Q: The target is a copper(I)-binding protein from Sphingomonadaceae: MRVVPLVLMSVTLAACHTAPAEPQASDAWIRLPAVPGRPGAAYFTLTGGKSDDALVGVSTPAAARSELHESMKNDAGMMTMQALKSVRLAAGGTVKFAPGAKHVMLFDIGADVRPGANVPMTLTLASGAAVKTTAHVVAAGEDASE

The starting antibody Fv, with VH and VL each numbered sequentially, is: VH: EVQLVESGGGLVQPGKSLKLSCEASGFTFSSYYMHWVRQAPGRGLESVAYIEPDGSTTKYADAVKGRFTVSRDNAKNLLFLQMNILKSEDTAMYYCARDTKPSLYWGQGTMVTVSS VL: DIQMTQSPSSLPASLGDRVTINCQASQDTFFLLNWYQQKPGKAPKLLIYYTKQLADGVPSRFSGSGSGRDSSFTISSLESEDIGSYYCQQSYEDLYTFGPGTKLEIK

Predicted complex (target, then binder):
């Protein structure tokens, strides 16, 4: 009678978490313009909830107006830029706003907004959801990840 | 109350010009994209032109490019449409519309009839 | 340009009916799709924005749904005041385009 050893293979569950119940924002920051009166930039990571949606606006009391934009390099290495009216947000998906990619242009940033401040920021979705977060303000030429 | 009141429509001969006006009230006019949209009698809605809040950028439907000019006077809360070289196919009700992002808020329109 | 179609073009219905109007865009509208009602001799009136959001003062019997290229507009229980023409409209591109319209009539 030969006993065959049973090898138990541990199955590690990949981090396949279900989508959050609601959309979430993280790692939000604002880079001030180098020249007063020029636009600043806002960045963040936006994670979808249980349903497909779209980002349609961003607001903050730190600026009078904002616009969604995307920058990219073409095959010649030149930056191209276009305004975005909407950015798709898949259920459980992630959209990152980062330098050199998608960004929020912030117009007429208040003179009292200084590096080191934390300001509220609201992301408005097509579904009507409002995702509230806090953005850390950094000086021109800096990156909040550092 | 938000109001948009168009004026300047009427009967004109082909090849002539007409200038439409829209007076805005009840909102901060200088903050909004503005549009002209037309509707020929018994027909659907057709975008004609739009203009950015500061007037810096305009766009036109192909059918009117080179003939129509949209402009605004933010100090007076006025939107304009200069229509040159009018054609019979330009006959329509012309609506002034505020873009609230996400959508249009419409005036009552002014009728333009191009007929010999 | 984003081309818009609507079906049906004419819709006879009875009071109390559930009515559905369909709209298709030639490309994804990214939820930037609106519905307007136009009564004879009147300017269009906004009913639905962002595909499914009810505009202020619009009765809850009106609703919208859809994603991508396809959307629909529904009246849950038709009332006599709902007679008129209905237009879908994309606002993704700078120059907006409209569906050809659906004429809703009481039969």
């Amino acid at each position: 009678m030969r006993v065959v050893p049973l090898v138990l293979m541990s199955v590690t569950l990949a981090a396949c978490h279900t989508a959050p119940a609601e959309p979430q924002a993280s790692d939000a920051w604002i880079r001030l313009p180098a020249v007063p009166g020029r636009p600043g930039a806002a960045y963040f990571t936006l994670t979808g909830g249980k349903s497909d949606d779209a980002l349609v606006g961003v607001s903050t009391p730190a600026a009078a107006r904002s616009e969604l934009h995307e920058s990219m390099k073409n095959d010649a290495g030149m930056m191209t830029m276009q305004a975005l009216k909407s950015v798709r947000l898949a259920a459980g998906g992630t959209v990152k706003f980062a330098p050199g990619a998608k960004h929020v242009m912030l117009f007429d940033i208040g003179a009292d907004v200084r590096p080191g401040a934390n300001v509220p920021m609201t992301l408005t979705l097509a579904s009507g959801a409002a995702v509230k977060t806090t953005a850390h303000v950094v000086a021109a030429g800096e990156d909040a990840s550092e | 109350e938000v109001q948009l009141v168009e004026s300047g429509g009427g009967l004109v001969q082909p090849g002539k010009s007409l200038k439409l006006s829209c007076e805005a009230s009840g909102f901060t006019f200088s903050s909004y994209y503005m549009h002209w949209v037309r509707q020929a009698p018994g027909r659907g809605l057709e975008s004609v032109a739009y203009i950015e809040p500061d007037g810096s950028t305009t766009k036109y439907a192909d059918a009117v490019k080179g003939r129509f000019t949209v402009s605004r006077d933010n100090a007076k809360n006025l939107l304009f449409l200069q229509m040159n070289i009018l054609k019979s196919e330009d006959t329509a009700m012309y609506y002034c519309a505020r873009d609230t992002k996400p959508s249009l808020y419409w005036g009552q329109g002014t009728m333009v009839t191009v007929s010999s | 340009d984003i081309q818009m179609t609507q079906s049906p073009s004419s819709l006879p219905a009875s009071l109390g009916d559930r009515v559905t109007i369909n709209c298709q865009a030639s490309q994804d509208t990214f939820f930037l799709l609106n519905w307007y009602q136009q009564k004879p001799g009147k300017a269009p009136k906004l009913l639905i924005y962002y595909t499914k959001q009810l505009a202020d003062g619009v009765p809850s019997r009106f609703s919208g749904s859809g994603s991508g290229r396809d959307s629909s507009f529904t009246i849950s229980s038709l009332e006599s005041e709902d007679i008129g023409s209905y237009y879908c409209q994309q606002s993704y591109e700078d120059l907006y385009t409209f569906g050809p319209g659906t004429k809703l009539e009481i039969k």

A: All structures and binding outcomes discussed here are computed rather than measured.

Q: What happens to affinity with VH Thr100 to Val and VL Gln53 to Arg?

A: Predicted affinity falls. VH Thr100 has no consistent contact, while VL Gln53 hydrogen-bonds to the backbone of target Ser127. Losing that bond may matter, but the variant cannot be placed reliably.

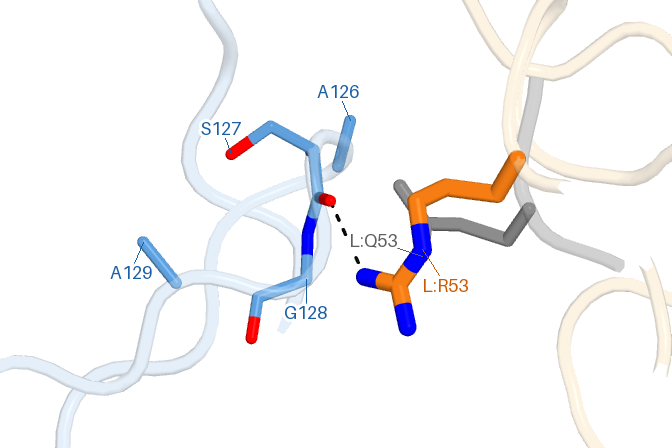
VL Gln53 to Arg near target Ala126, Ser127 and Gly128, with the old side chain gray, the new orange and the target blue. Throughout, dashed lines are the polar contacts of just the one model drawn; the text counts only contacts that most of the models share.

Q: Would VL Tyr50 to Trp with VL Tyr92 to Glu be an upgrade?

A: No, a predicted downgrade. VL Tyr50 rests against target Val56 and Ala126, and VL Tyr92 grazes target Lys85. The new contacts are too uncertain to explain the loss.

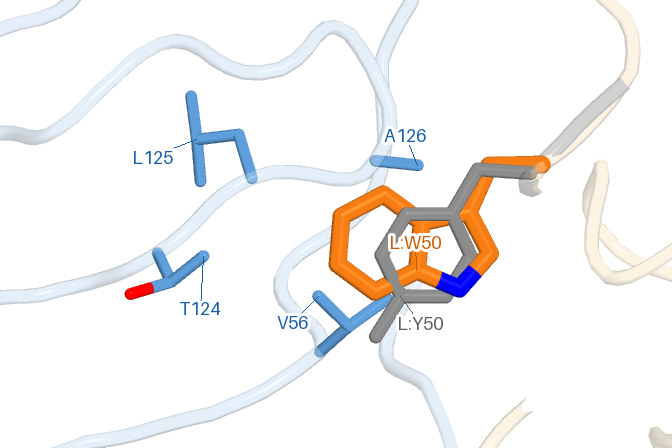
VL Tyr50 to Trp, overlaid on the earlier pose beside target Val56 and Ala126.

Q: How do VL Phe31 to Trp and VL Tyr92 to Lys affect binding strength?

A: Computed strength decreases. VL Phe31 lies against target Asp52, Asp53, Ala54 and Ala126. A larger ring might crowd that patch, though no dependable pose emerges.

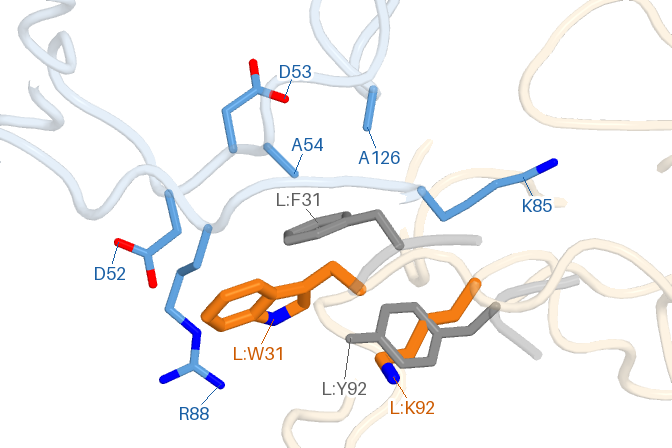
VL Phe31 to Trp and Tyr92 to Lys, with target Asp52, Asp53, Lys85 and Arg88.

Q: Before I order VL Phe31 to Arg with VL Asp94 to Gln, does it hurt binding?

A: Yes, predicted binding suffers. The variant's placement is unclear, but neutral glutamine cannot keep VL Asp94's salt bridge to target Lys85, and the ring at VL position 31 goes too.

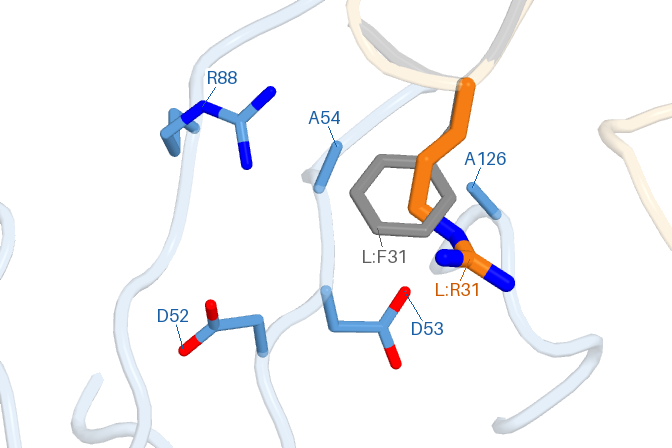
VL Phe31 to Arg, overlaid on the earlier pose near target Asp52, Asp53 and Ala54.

Q: Where does VL Phe31 to Trp with VL Glu93 to Trp stand against the running best?

A: Behind it in predicted binding, so the starting design stays. VL Glu93 has a backbone hydrogen bond with target Lys85. Without a trustworthy new pose, neither tryptophan can be singled out.

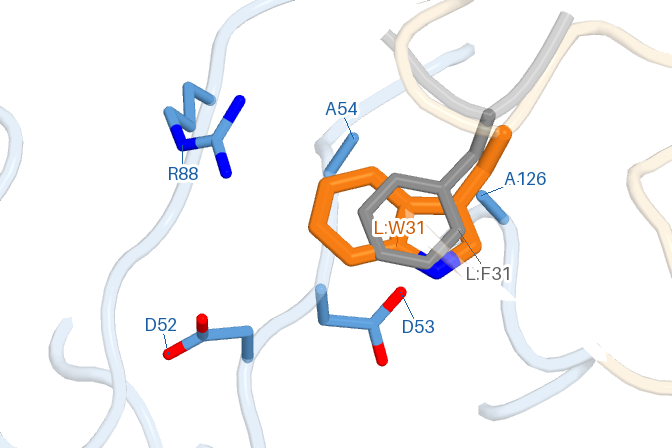
VL Phe31 to Trp beside target Asp52, Asp53, Ala54 and Ala126.

Q: What happens to affinity with VL Phe31 to Leu and VL Tyr92 to Leu?

A: Predicted affinity rises sharply, making this the running best. VL Leu31 keeps target Asp53 and Ala126, gives up Asp52 and Ala54, and adds Ser127. VL Leu92 lies against target Arg88, whereas tyrosine only brushes Lys85.

The pose also shifts. VH Asp99 forms a salt bridge with target Lys85, which VH Tyr33 and Lys101 now touch in place of VL Leu32. VL Asp28 loses its salt bridge to target Arg88, and VL Phe30 its backbone hydrogen bond to target Ser86. The smaller side chains may together permit a fit that recruits VH.

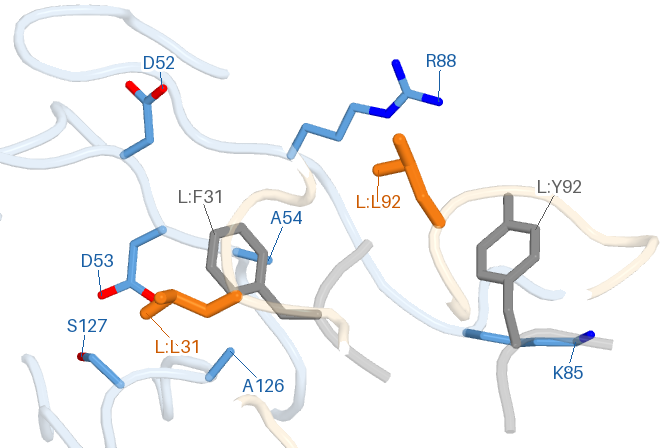
VL Phe31 to Leu and Tyr92 to Leu, with target Asp53, Arg88, Ala126 and Ser127.

Q: Suppose I swap VL Asp28 to Glu and VL Phe30 to Val. Is that an upgrade?

A: No, a large predicted downgrade, with no reliable pose. VL Phe30 spans target Asp52, Asp53, Arg88, Leu89 and Ala90, a surface valine probably cannot cover. VL Asp28 sits by the similarly charged target Asp52, and glutamate retains that charge.

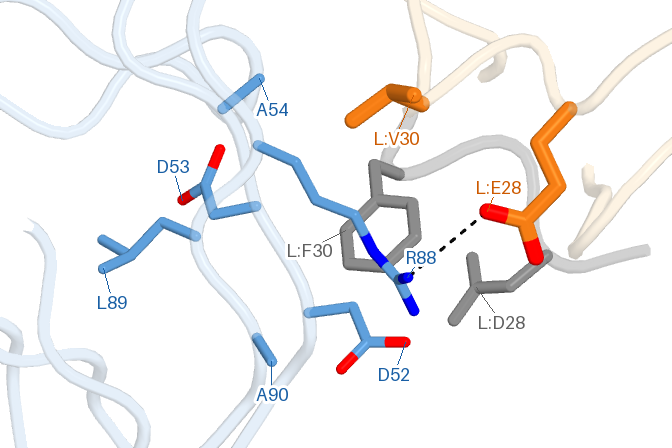
VL Phe30 to Val and Asp28 to Glu, near target Asp52, Arg88, Leu89 and Ala90.

Q: What is the impact of VH Asp99 to Glu with VL Leu92 to Glu?

A: Modelled binding strength is about the same, and neither edit is kept. VH Glu99 preserves the salt bridge to target Lys85. VL Glu92 trades packing against target Arg88 for a salt bridge, while VL Leu32 loses touch with target Ser86.

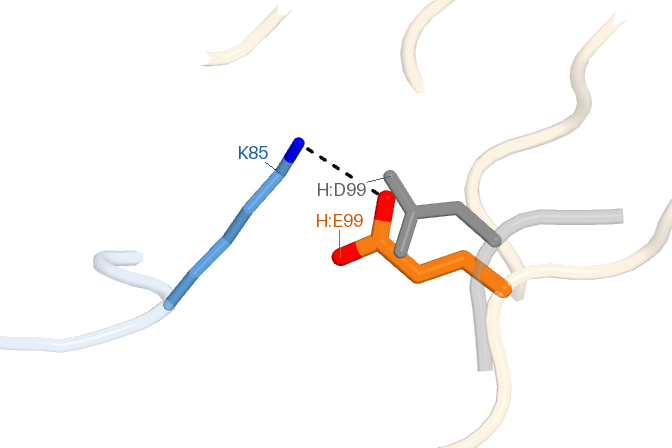
VH Asp99 to Glu beside target Lys85.

Q: Would ordering VH Asp54 to Ser with VL Ser91 to Glu hurt binding?

A: No, it is predicted to help, and both edits join the running best. Neither position holds a lasting target contact before or after, so the contacts leave this gain unexplained.

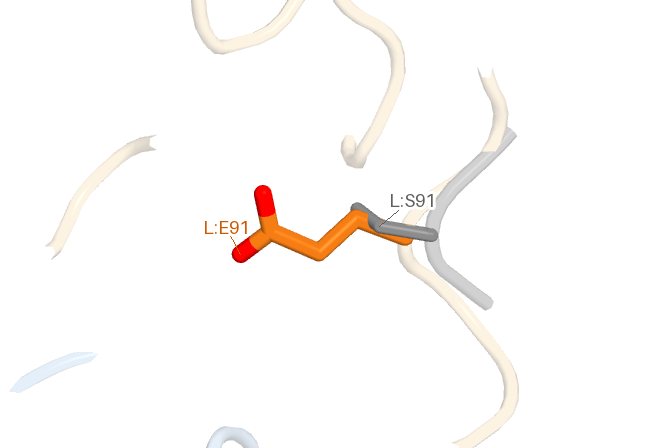
VL Ser91 to Glu, with no target residue close enough to show.

Q: Where does the variant with VL Leu31 to Phe and VL Leu92 to Tyr stand?

A: Far behind the running best in predicted binding. VL Leu31 touches target Asp53 and Ser127, and VL Leu92 target Arg88. Restoring both rings leaves the pose unresolved, supporting the value of the leucines as a pair.

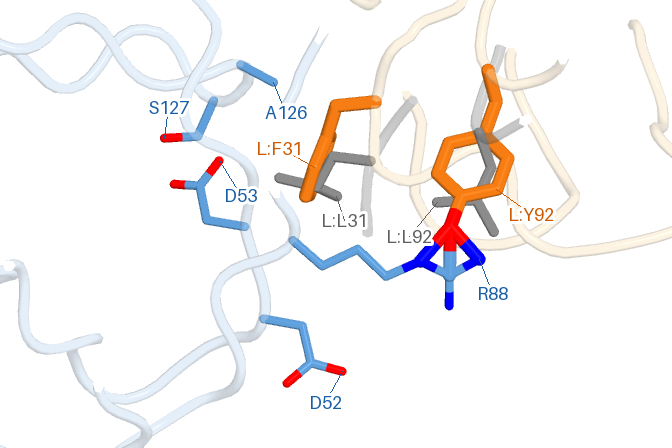
VL Leu31 to Phe and Leu92 to Tyr, with target Asp53, Arg88 and Ser127.

Q: How does affinity respond to VL Leu31 to Phe and VL Tyr50 to Thr?

A: Predicted affinity falls steeply, and the placement is uncertain. Phenylalanine may fit poorly in leucine's place, or threonine may be too short to reach target Val56 and Ala126 as tyrosine does.

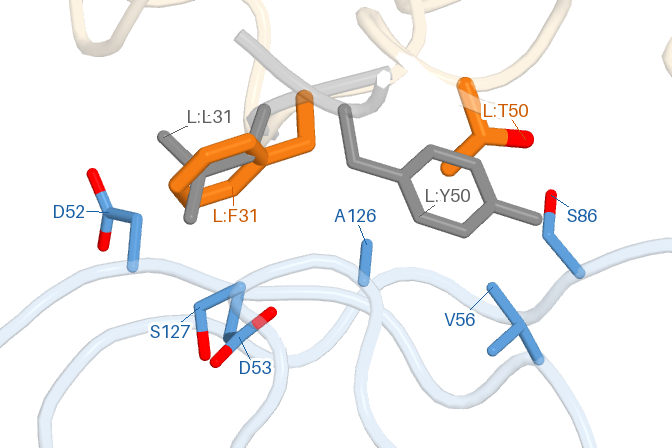
VL Leu31 to Phe and Tyr50 to Thr, near target Asp53, Val56 and Ala126.

Q: Is VH Tyr33 to Ser with VL Tyr50 to Trp an upgrade?

A: No, the prediction is more of a wash, so the running best stays. Serine loses VH Tyr33's contacts with target Ala83 and Lys85, while VL Trp50 still covers target Val56 and Ala126. Gains elsewhere may compensate, including a salt bridge from VL Glu91 to target Lys85.

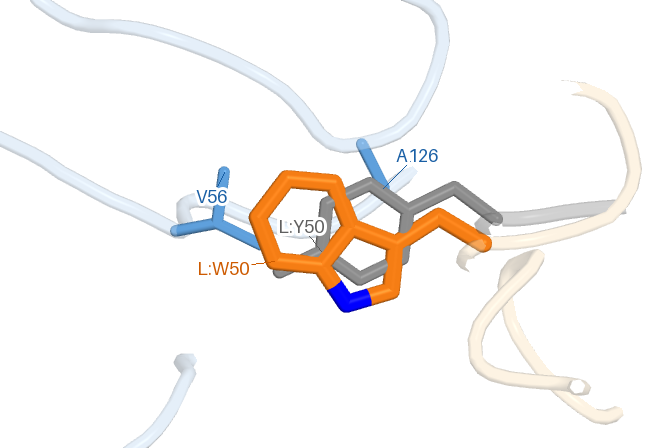
VL Tyr50 to Trp beside target Val56 and Ala126.

Q: What do VH Tyr33 to Asp and VL Leu31 to Gly do to binding strength?

A: Computed strength decreases greatly, with no credible pose. The edits remove a ring from target Ala83 and Lys85 and a side chain from target Asp53 and Ser127, plausibly sacrificing too much packing.

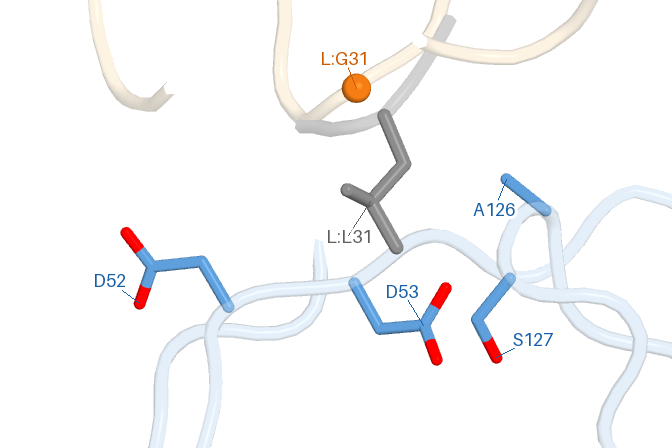
VL Leu31 to Gly near target Asp53 and Ser127.

Q: Before I order VL Tyr50 to His with VL Gln53 to Phe, is binding harmed?

A: No, the pair is predicted to be essentially neutral, and is not carried forward. VL His50 still meets target Val56 and Ala126. VL Phe53 exchanges glutamine's hydrogen bond to the target Ala126 backbone for contact with target Ser127 and Gly128, while VL Lys52 gains a bond to the target Ser127 backbone.

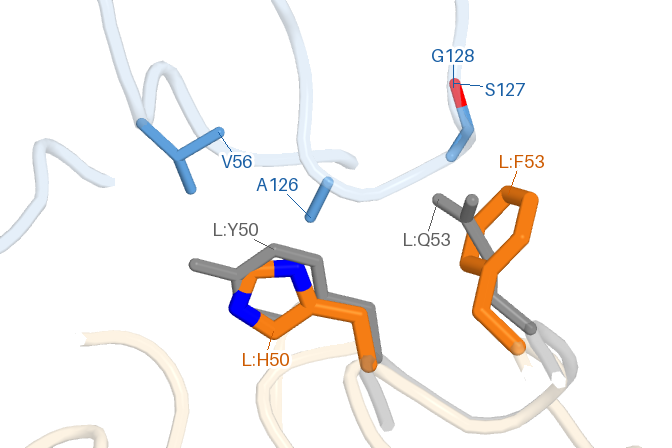
VL Gln53 to Phe and Tyr50 to His, with target Val56, Ala126, Ser127 and Gly128.

Q: How does VL Phe30 to Ser with VL Leu31 to Gln compare with the running best?

A: Its predicted binding is far behind. Of the ring's broad footprint, VL Ser30 retains only target Asp53. VL Gln31 keeps target Ser127 but trades Asp53 for Ala126. Reduced nonpolar packing is a likely cause.

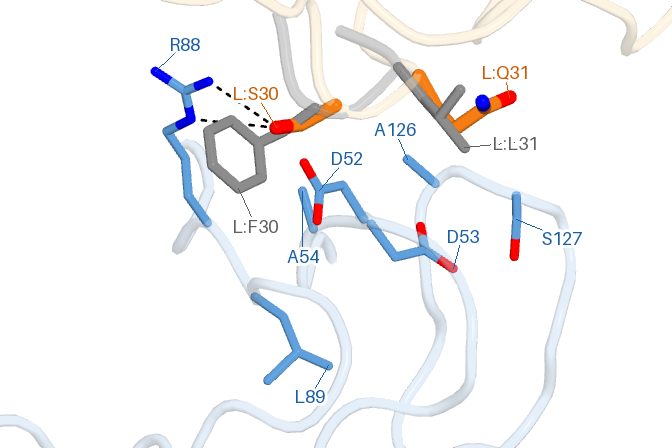
VL Phe30 to Ser and Leu31 to Gln, near target Asp53, Arg88, Ala126 and Ser127.

Q: Which design is best overall?

A: The one combining VH Asp54 to Ser with VL Phe31 to Leu, Ser91 to Glu and Tyr92 to Leu. It has a confidently modelled interface and far better predicted binding than the start: VH: EVQLVESGGGLVQPGKSLKLSCEASGFTFSSYYMHWVRQAPGRGLESVAYIEPSGSTTKYADAVKGRFTVSRDNAKNLLFLQMNILKSEDTAMYYCARDTKPSLYWGQGTMVTVSS VL: DIQMTQSPSSLPASLGDRVTINCQASQDTFLLLNWYQQKPGKAPKLLIYYTKQLADGVPSRFSGSGSGRDSSFTISSLESEDIGSYYCQQELEDLYTFGPGTKLEIK

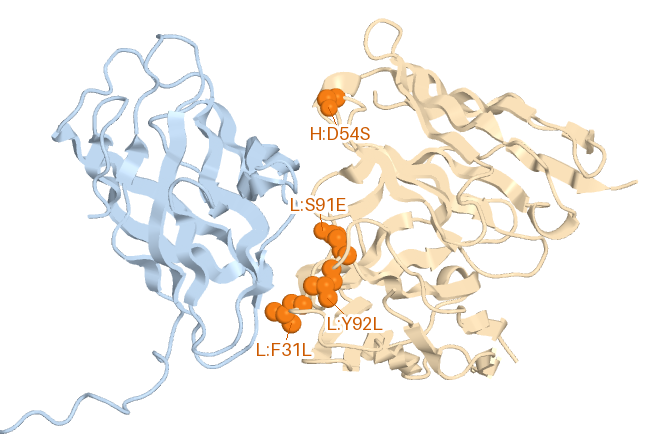
The final complex, with the target pale blue, the binder pale orange and side chains changed from the start as orange spheres.

Q: What does this target want from a binder?

A: The predictions favor a broad ring at VL position 30, covering target Asp52, Asp53 and Arg88 through Ala90, with medium-sized, nonpolar leucine at VL position 31. At VL position 92, leucine or glutamate can engage target Arg88. Tyrosine, tryptophan and histidine at VL position 50 can each cover target Val56 and Ala126 in the improved design.

Around target Lys85, they favor an acid at VH position 99, supported by VH Tyr33 and a hydrogen bond from VL Tyr96. VH Ser54 and VL Glu91 help as a pair, for unclear reasons.

They disfavor variants that shrink VL Phe30, replace VL Leu31 with phenylalanine, glycine or glutamine, or remove the ring at VL position 50. Because every variant pairs two edits, each single-position preference remains an inference.